Engineer: The target is bacterial large ribosomal subunit protein uL29: MKTNELRNLTTAEIEQKTKSLKEELFNLRFQLATGQLDNPTRIREVRKNIARAKTVLRERELGINNG

The starting binder is an antibody Fv: VH: EVQLVESGGGLVQPGGSLRLSCAASGFTLSKITMNWVRQAPGKGLEWVGEIRAKVLGGTTHYAESVKGRFTISRDDSKNSLYLQMNSLKTEDTAVYYCARGGYGYIPPGLEGGGSVPWGQGTTVTVSS VL: DIVMTQTPLSLSVTPGQPASISCKSSQSLVSEYGFSLLNWVLQKPGQSPQRLIYEASNRDSGVPDRFSGSGSGTDFTLKISRVEAEDVGVYYCMQDFPPHTFGQGTKLEIK

The two are predicted to dock like this:
Amino acid sequence: MKTNELRNLTTAEIEQKTKSLKEELFNLRFQLATGQLDNPTRIREVRKNIARAKTVLRERELGINNG
Amino acid sequence: EVQLVESGGGLVQPGGSLRLSCAASGFTLSKITMNWVRQAPGKGLEWVGEIRAKVLGGTTHYAESVKGRFTISRDDSKNSLYLQMNSLKTEDTAVYYCARGGYGYIPPGLEGGGSVPWGQGTTVTVSS
Amino acid sequence: DIVMTQTPLSLSVTPGQPASISCKSSQSLVSEYGFSLLNWVLQKPGQSPQRLIYEASNRDSGVPDRFSGSGSGTDFTLKISRVEAEDVGVYYCMQDFPPHTFGQGTKLEIK
């Protein structure tokens, strides 16, 4: 998921995606702690996508890319 | 030029079916969430449903008034959006618009620029 | 569903005078990250709707600066500082939390 793909979404859509990713991250951390996680690289991917989504949300809050 | 063009409206009897089309040009339809919105004669705007951007899973959601009867789909190869309407009722009589779902800011020079104008609408009349 | 209530439903204005339209929501439209997810749309006579304001206060490209949006939470206002003949039409607020809902519309006419 690229940052520019997120810039095509509404603010509500990005917030909903961020919430979904945070919920997934919580579940993955629980699976890791209980030894049930089959794909640990997914945690890194989810963290990156949360950071990308937060970057776009922050840009909109500050008015950056209001071109 | 960024443009949406609806087609497929017409006269149909109650209980009938009709398929509406929305052709997009100047941007990639699957990169944004798309809505169908309708307006009954002399009435205000009513959201019908959406198909979400591909990056969001391309899922569909519907207003309660049409759930189970209407289906939204997208054909990426034709850059087109569809509304399949089944079991039509007289209260489905309206002008139907396709439109970008919600409105976020898009900087100039990214995949079609700023806002996407609503289409011109296509008229559906459900009457005996 | 979030109910959107507009007042007034009809407004008749002398050219050059200000106009103000209120939109109230049954629930807060402030998102988790602090954005007001409220849009204003204008439908001119015989035309398709067009976006004017997004996220409560941001004018869409090409919208004159005589249009301004304000508000947060449940109470929102669209103001036109000097109404022109081209501003006639029906103004709708709409909220951007699924399932999306519109206000009833406010018809703006010139006296």

Where do they meet?

Analyst: The heavy chain (HC) covers target residues around N8, L9 and E13 and reaches the C-terminal tail. The light chain (LC) lies against helical residues including T11, E15 and L57. Binder residues carry HC or LC, numbered sequentially along each chain; unprefixed residues are the target's. All structures and binding outcomes here are computed estimates, not measurements. Each variant is compared with the reference, the best design so far.

Engineer: HC K31 grazes N8 and L9, and HC T33 hydrogen-bonds to E13. Is HC K31Y with HC T33Y better, worse or equivalent?

Analyst: Far worse in prediction, with no reliable pose. Tyrosine may be too large to preserve the E13 bond, though either mutation could be responsible.

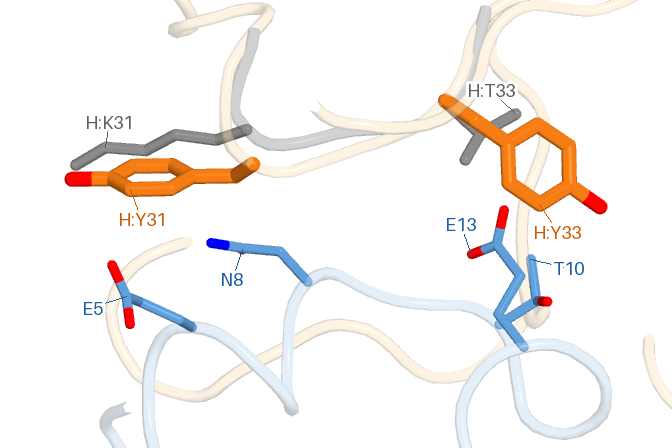
HC K31Y and HC T33Y are overlaid on the reference pose near N8 and E13, with old side chains gray, new ones orange and target residues blue. Throughout, dashed lines are the polar contacts of just the one model drawn; the discussion ignores those that don't recur across predictions.

Engineer: HC G104 brushes L9, T10 and R60, while LC S31 hydrogen-bonds to E15. Would HC G104E with LC S31N improve the binder?

Analyst: Probably not; predicted binding is far worse, and the pose is uncertain. Asparagine may disrupt the E15 bond, or the added acid may repel nearby target glutamates.

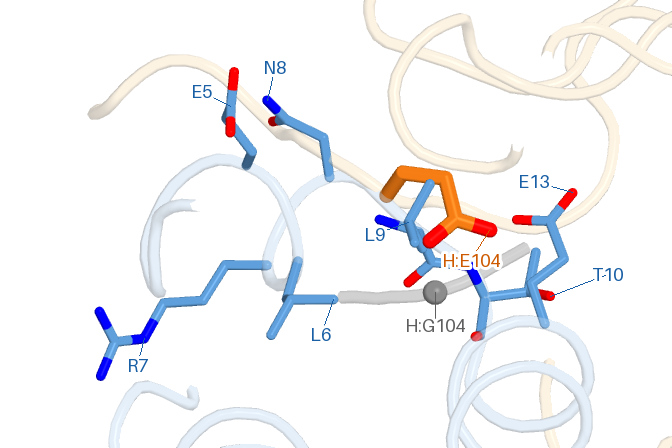
HC G104E is overlaid on the reference pose near L9, T10 and E13.

Engineer: LC Y33 rests against E15, T18 and L57, hydrogen-bonds to K22, and uses its backbone to join LC S31 in bonding E15. LC S31Y with LC Y33R: keep or toss?

Analyst: Toss; modelled binding worsens. No dependable pose emerges, but changing both partners of E15 plausibly disturbs their hold on it.

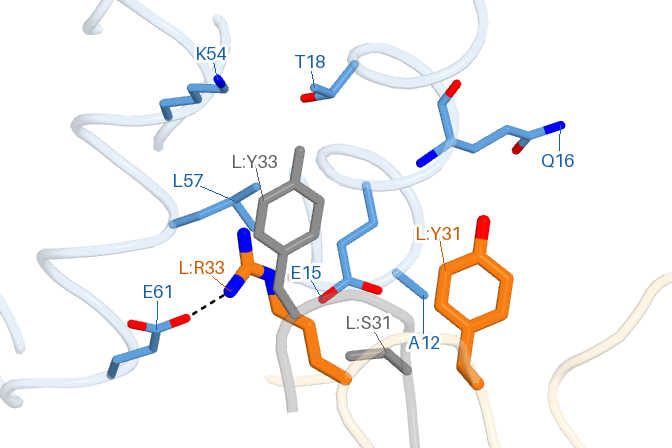
LC S31Y and LC Y33R are shown with E15, T18 and L57.

Engineer: Back at the pair facing N8, L9 and E13, what do HC K31W and HC T33N do to affinity?

Analyst: They sharply reduce predicted affinity and leave the placement unclear. Asparagine may lack threonine's geometry for bonding E13, or tryptophan may crowd the interface.

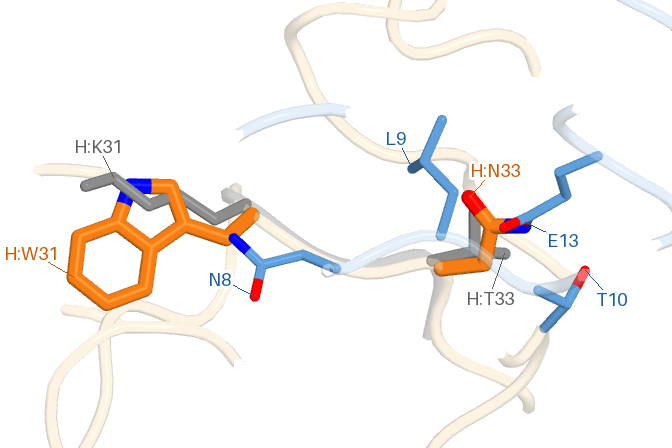
HC K31W and HC T33N are overlaid on the reference pose near N8, L9 and E13.

Engineer: HC G104 sits lightly by L9, T10 and R60, and HC E111 skims N8. Say whether HC G104Y with HC E111S raises binding.

Analyst: It doesn't; predicted binding is flat. The tyrosine only grazes N8, and the serine has no lasting contact. HC Y103 gains packing against R60, perhaps offset as HC R100 loses its bond to the N8 backbone and HC E50 approaches the like-charged E13.

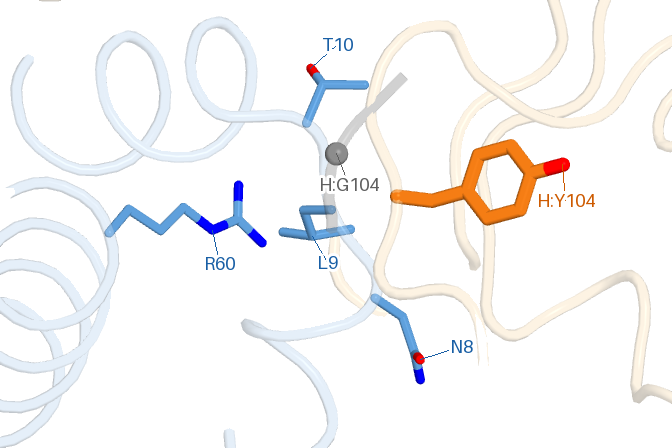
HC G104Y is shown with N8, L9, T10 and R60.

Engineer: HC R52 hydrogen-bonds to Q16, and HC L110 brushes R7. Evaluate HC R52K with HC L110G: better, worse or equivalent?

Analyst: A better predicted binder, so this becomes the reference. The lysine forms a salt bridge with E13, the glycine grazes N8, and the HC E111 backbone now bonds to N8. Charge pairing or a more flexible loop could explain the gain.

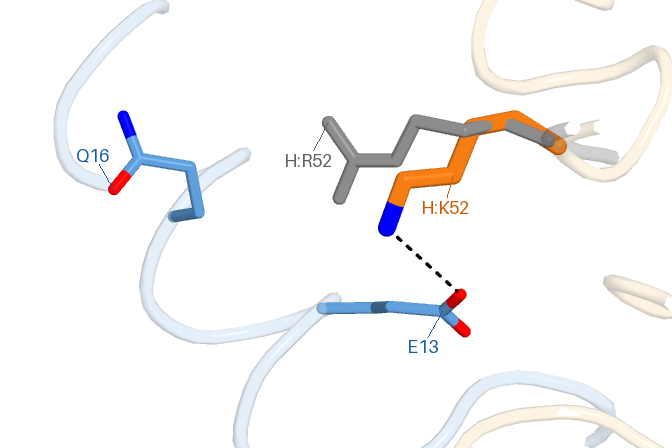
HC R52K is shown with E13 and Q16.

Engineer: HC G101 just reaches T10, while LC Y33 contacts E15, K22 and L57. Would HC G101S with LC Y33V help?

Analyst: Probably not; computed binding looks unchanged. Serine still skims T10. Valine loses the K22 bond but keeps the backbone bond to E15 and the packing against E15 and L57, suggesting the K22 bond is dispensable.

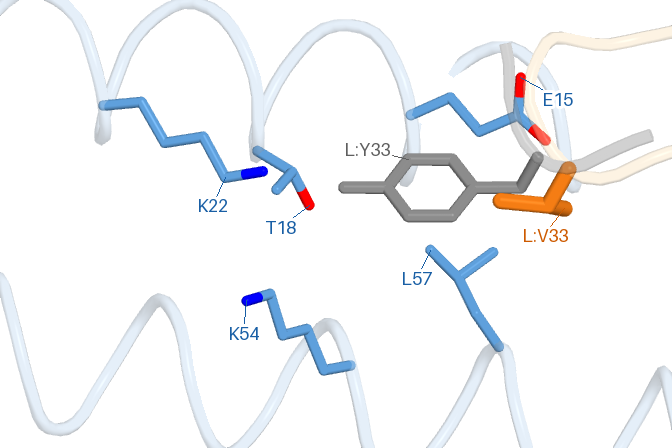
LC Y33V is shown with E15, K22 and L57.

Engineer: HC V55 nestles against M1, E5 and L9, and the HC E111 backbone bonds to N8. HC V55T with HC E111R: keep or toss?

Analyst: Toss; expected binding worsens. Threonine retains only E5 and arginine has no stable contact, although LC F35 gains packing against L57. Adding polarity beside hydrophobic M1 and L9 may hurt, as may losing the N8 bond.

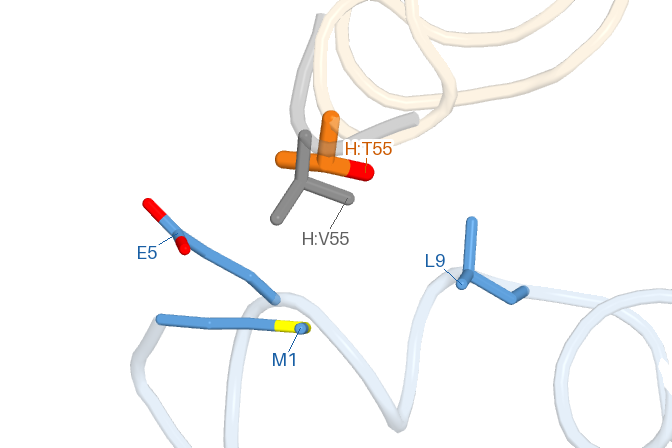
HC V55T is shown with M1, E5 and L9.

Engineer: HC K31 still grazes N8 and L9, and LC S31 bonds to E15. What do HC K31L and LC S31H do to affinity?

Analyst: They greatly reduce it in prediction, without a trustworthy pose. Each variant enlarging LC S31 has fared worse, suggesting little room beside E15, though each also carries another mutation.

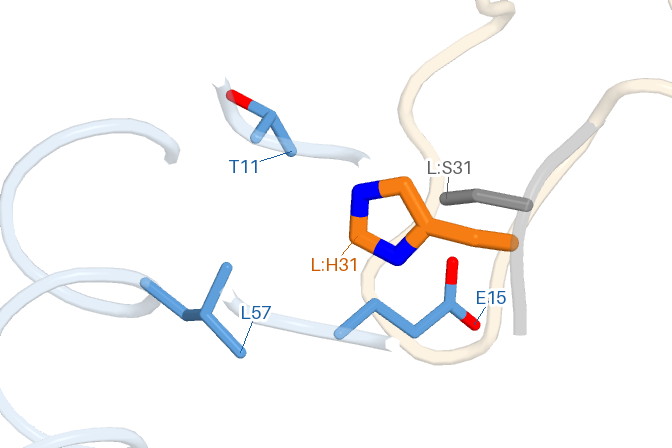
LC S31H is shown with T11, E15 and L57.

Engineer: HC L56 lies against L9, E13 and K17, and HC P107 against R7. Does HC L56W with HC P107W raise binding?

Analyst: It doesn't; predicted binding falls steeply, and the pose is unresolved. The tryptophans may overfill occupied spaces, or losing proline may reshape its loop.

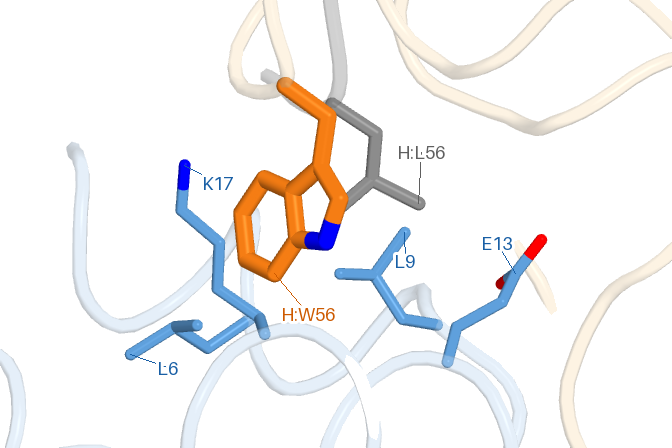
HC L56W is shown with L9, E13 and K17.

Engineer: HC E111 bonds to N8 through its backbone, and LC D96 brushes T10 and A12. Is HC E111D with LC D96E better, worse or equivalent?

Analyst: Better in prediction, and both enter the reference. Aspartate keeps the backbone bond and adds hydrogen bonds to N4 and N8, while LC E96 remains a light contact. HC T33 gains packing against E13, and HC P107 leaves R7. The shorter acid may suit those asparagine amides, but its effect isn't isolated.

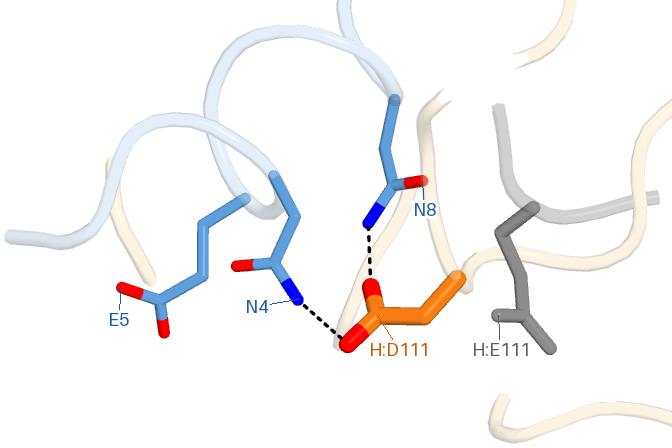
HC E111D is shown with N4, E5 and N8.

Engineer: HC I106 rests on N8, and HC P108 on N65. Would HC I106S with HC P108V make a better binder?

Analyst: Probably not; it is predicted to be worse. Valine reaches N65 and N66, and LC L37 picks up T11, but serine scarcely meets N8 and HC D111 loses N4. Weaker packing around N8 is a plausible cause.

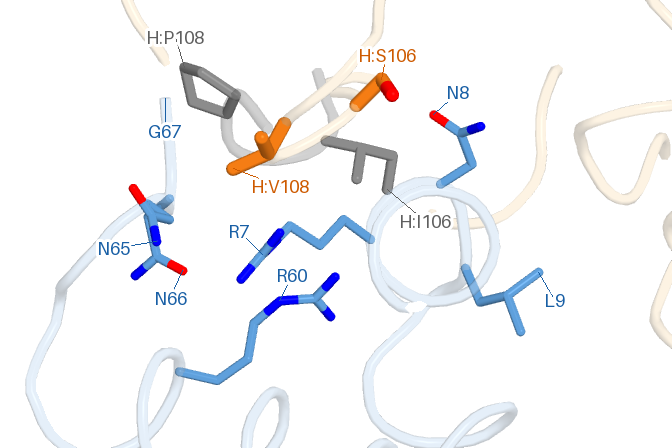
HC I106S and HC P108V are shown with N8, N65 and N66.

Engineer: HC K52 forms the E13 salt bridge, and HC P108 sits against N65. HC K52A with HC P108R: keep or toss?

Analyst: Either; modelled binding is about the same, so the reference stays. Arginine keeps the N65 contact, alanine loses E13, and HC D111 loses N4. The salt bridge seems unnecessary, unless the arginine compensates.

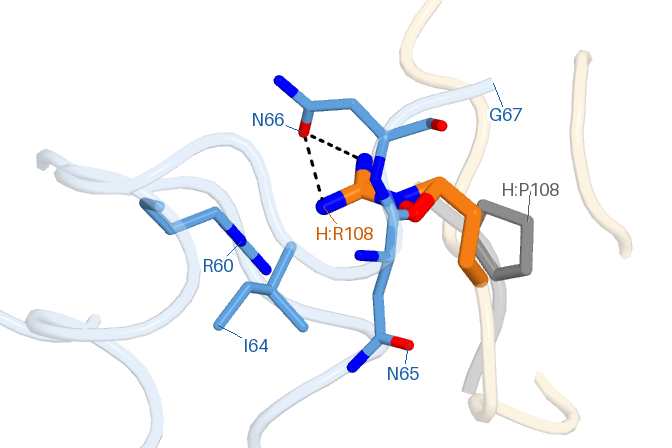
HC P108R is shown with R60, N65 and G67.

Engineer: HC G102 skims T10, and LC E55 hydrogen-bonds to T11. What do HC G102K and LC E55L do to affinity?

Analyst: Predicted affinity drops heavily, with no convincing pose. Leucine's side chain cannot make the T11 bond, and lysine may not fit where glycine sits.

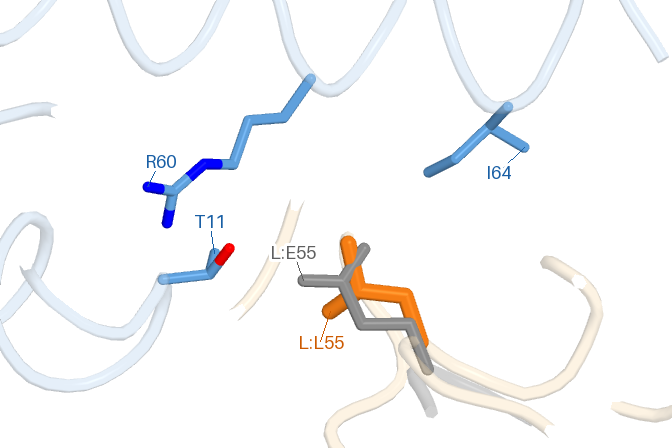
LC E55L is shown with T11, R60 and I64.

Engineer: HC K31 lightly meets N8 and L9, and LC L37 leans on A12. Say whether HC K31S with LC L37F raises binding.

Analyst: It doesn't; computed binding is level. Serine keeps the light contacts, and phenylalanine covers T11, A12 and E15. Losses may cancel that gain: the LC E32 backbone bond to E15, HC T33 packing against E13, and the HC D111 bond to N4.

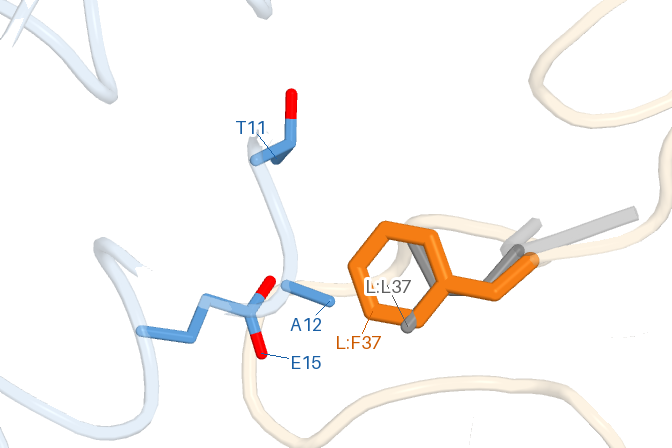
LC L37F is shown with T11, A12 and E15.

Engineer: HC D111 bonds to N4 and N8, with LC L37 against A12. Evaluate HC D111E with LC L37F: better, worse or equivalent?

Analyst: Equivalent in prediction. Phenylalanine spreads as before, and glutamate keeps only its backbone bond to N8. Backbone bonds from HC G112 to N8 and LC E32 to E15 disappear. The aspartate's extra bonds may therefore matter little.

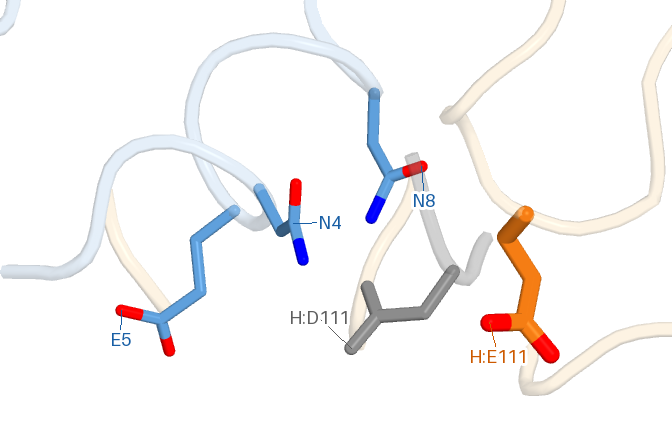
HC D111E is shown with N4, E5 and N8.

Engineer: HC G101 grazes T10, and LC E96 grazes T10 and A12. Would HC G101L with LC E96D improve the binder?

Analyst: Probably, yes; predicted binding improves, and both are carried forward. Leucine only brushes T10, and aspartate A12, but the pose shifts. HC I32 settles against N8, and the HC Y103 backbone bonds to R60 and the T11 backbone. HC T33 loses its E13 packing, and HC D111 its N4 bond and backbone bond to N8. The benefit appears indirect, since the mutated residues' own contacts don't explain it.

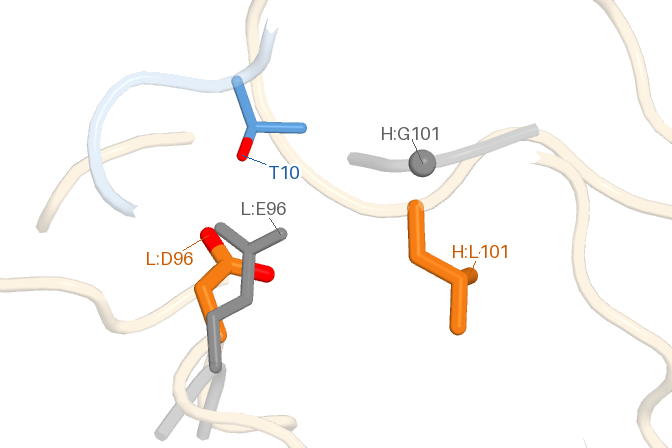
HC G101L and LC E96D are shown with T10.

Engineer: Which design ranks highest overall?

Analyst: That variant, predicted to bind far better than the start, with a confidently modelled interface. It carries HC R52K, HC G101L, HC L110G and HC E111D, with LC back at its starting sequence: VH: EVQLVESGGGLVQPGGSLRLSCAASGFTLSKITMNWVRQAPGKGLEWVGEIKAKVLGGTTHYAESVKGRFTISRDDSKNSLYLQMNSLKTEDTAVYYCARLGYGYIPPGGDGGGSVPWGQGTTVTVSS VL: DIVMTQTPLSLSVTPGQPASISCKSSQSLVSEYGFSLLNWVLQKPGQSPQRLIYEASNRDSGVPDRFSGSGSGTDFTLKISRVEAEDVGVYYCMQDFPPHTFGQGTKLEIK

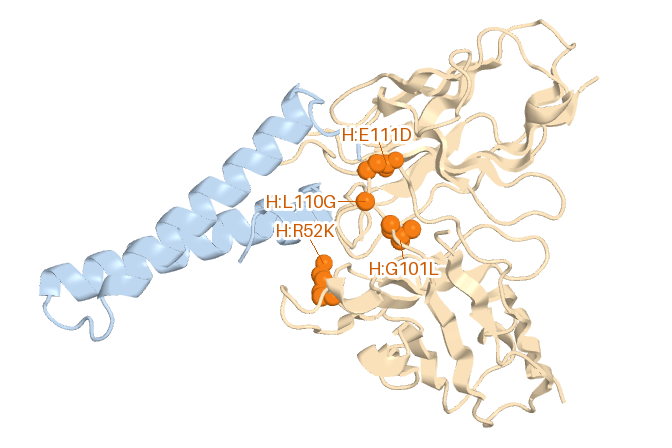
The final complex has the target in pale blue, the binder in pale orange and side chains differing from the start as orange spheres.

Engineer: What does this target want from a binder?

Analyst: The predictions favor small hydroxyl side chains facing its glutamates, HC T33 at E13 and LC S31 at E15, plus an acceptor, LC E55, at T11. They favor hydrophobic packing from HC V55 and HC L56 around L9, and from LC F35 across T11, L57, R60 and E61. Backbone bonds also carry the interface: LC Y33 to E15, HC Y103 to T11 and R60, and HC Y105 to R7. HC K52 pairs with E13 but appears replaceable.

They disfavor enlarging HC T33, LC S31, HC L56 or HC G102, making HC V55 or HC I106 polar, and removing the LC E55 acid. Because every mutation comes in a pair, these single-position preferences remain inferences.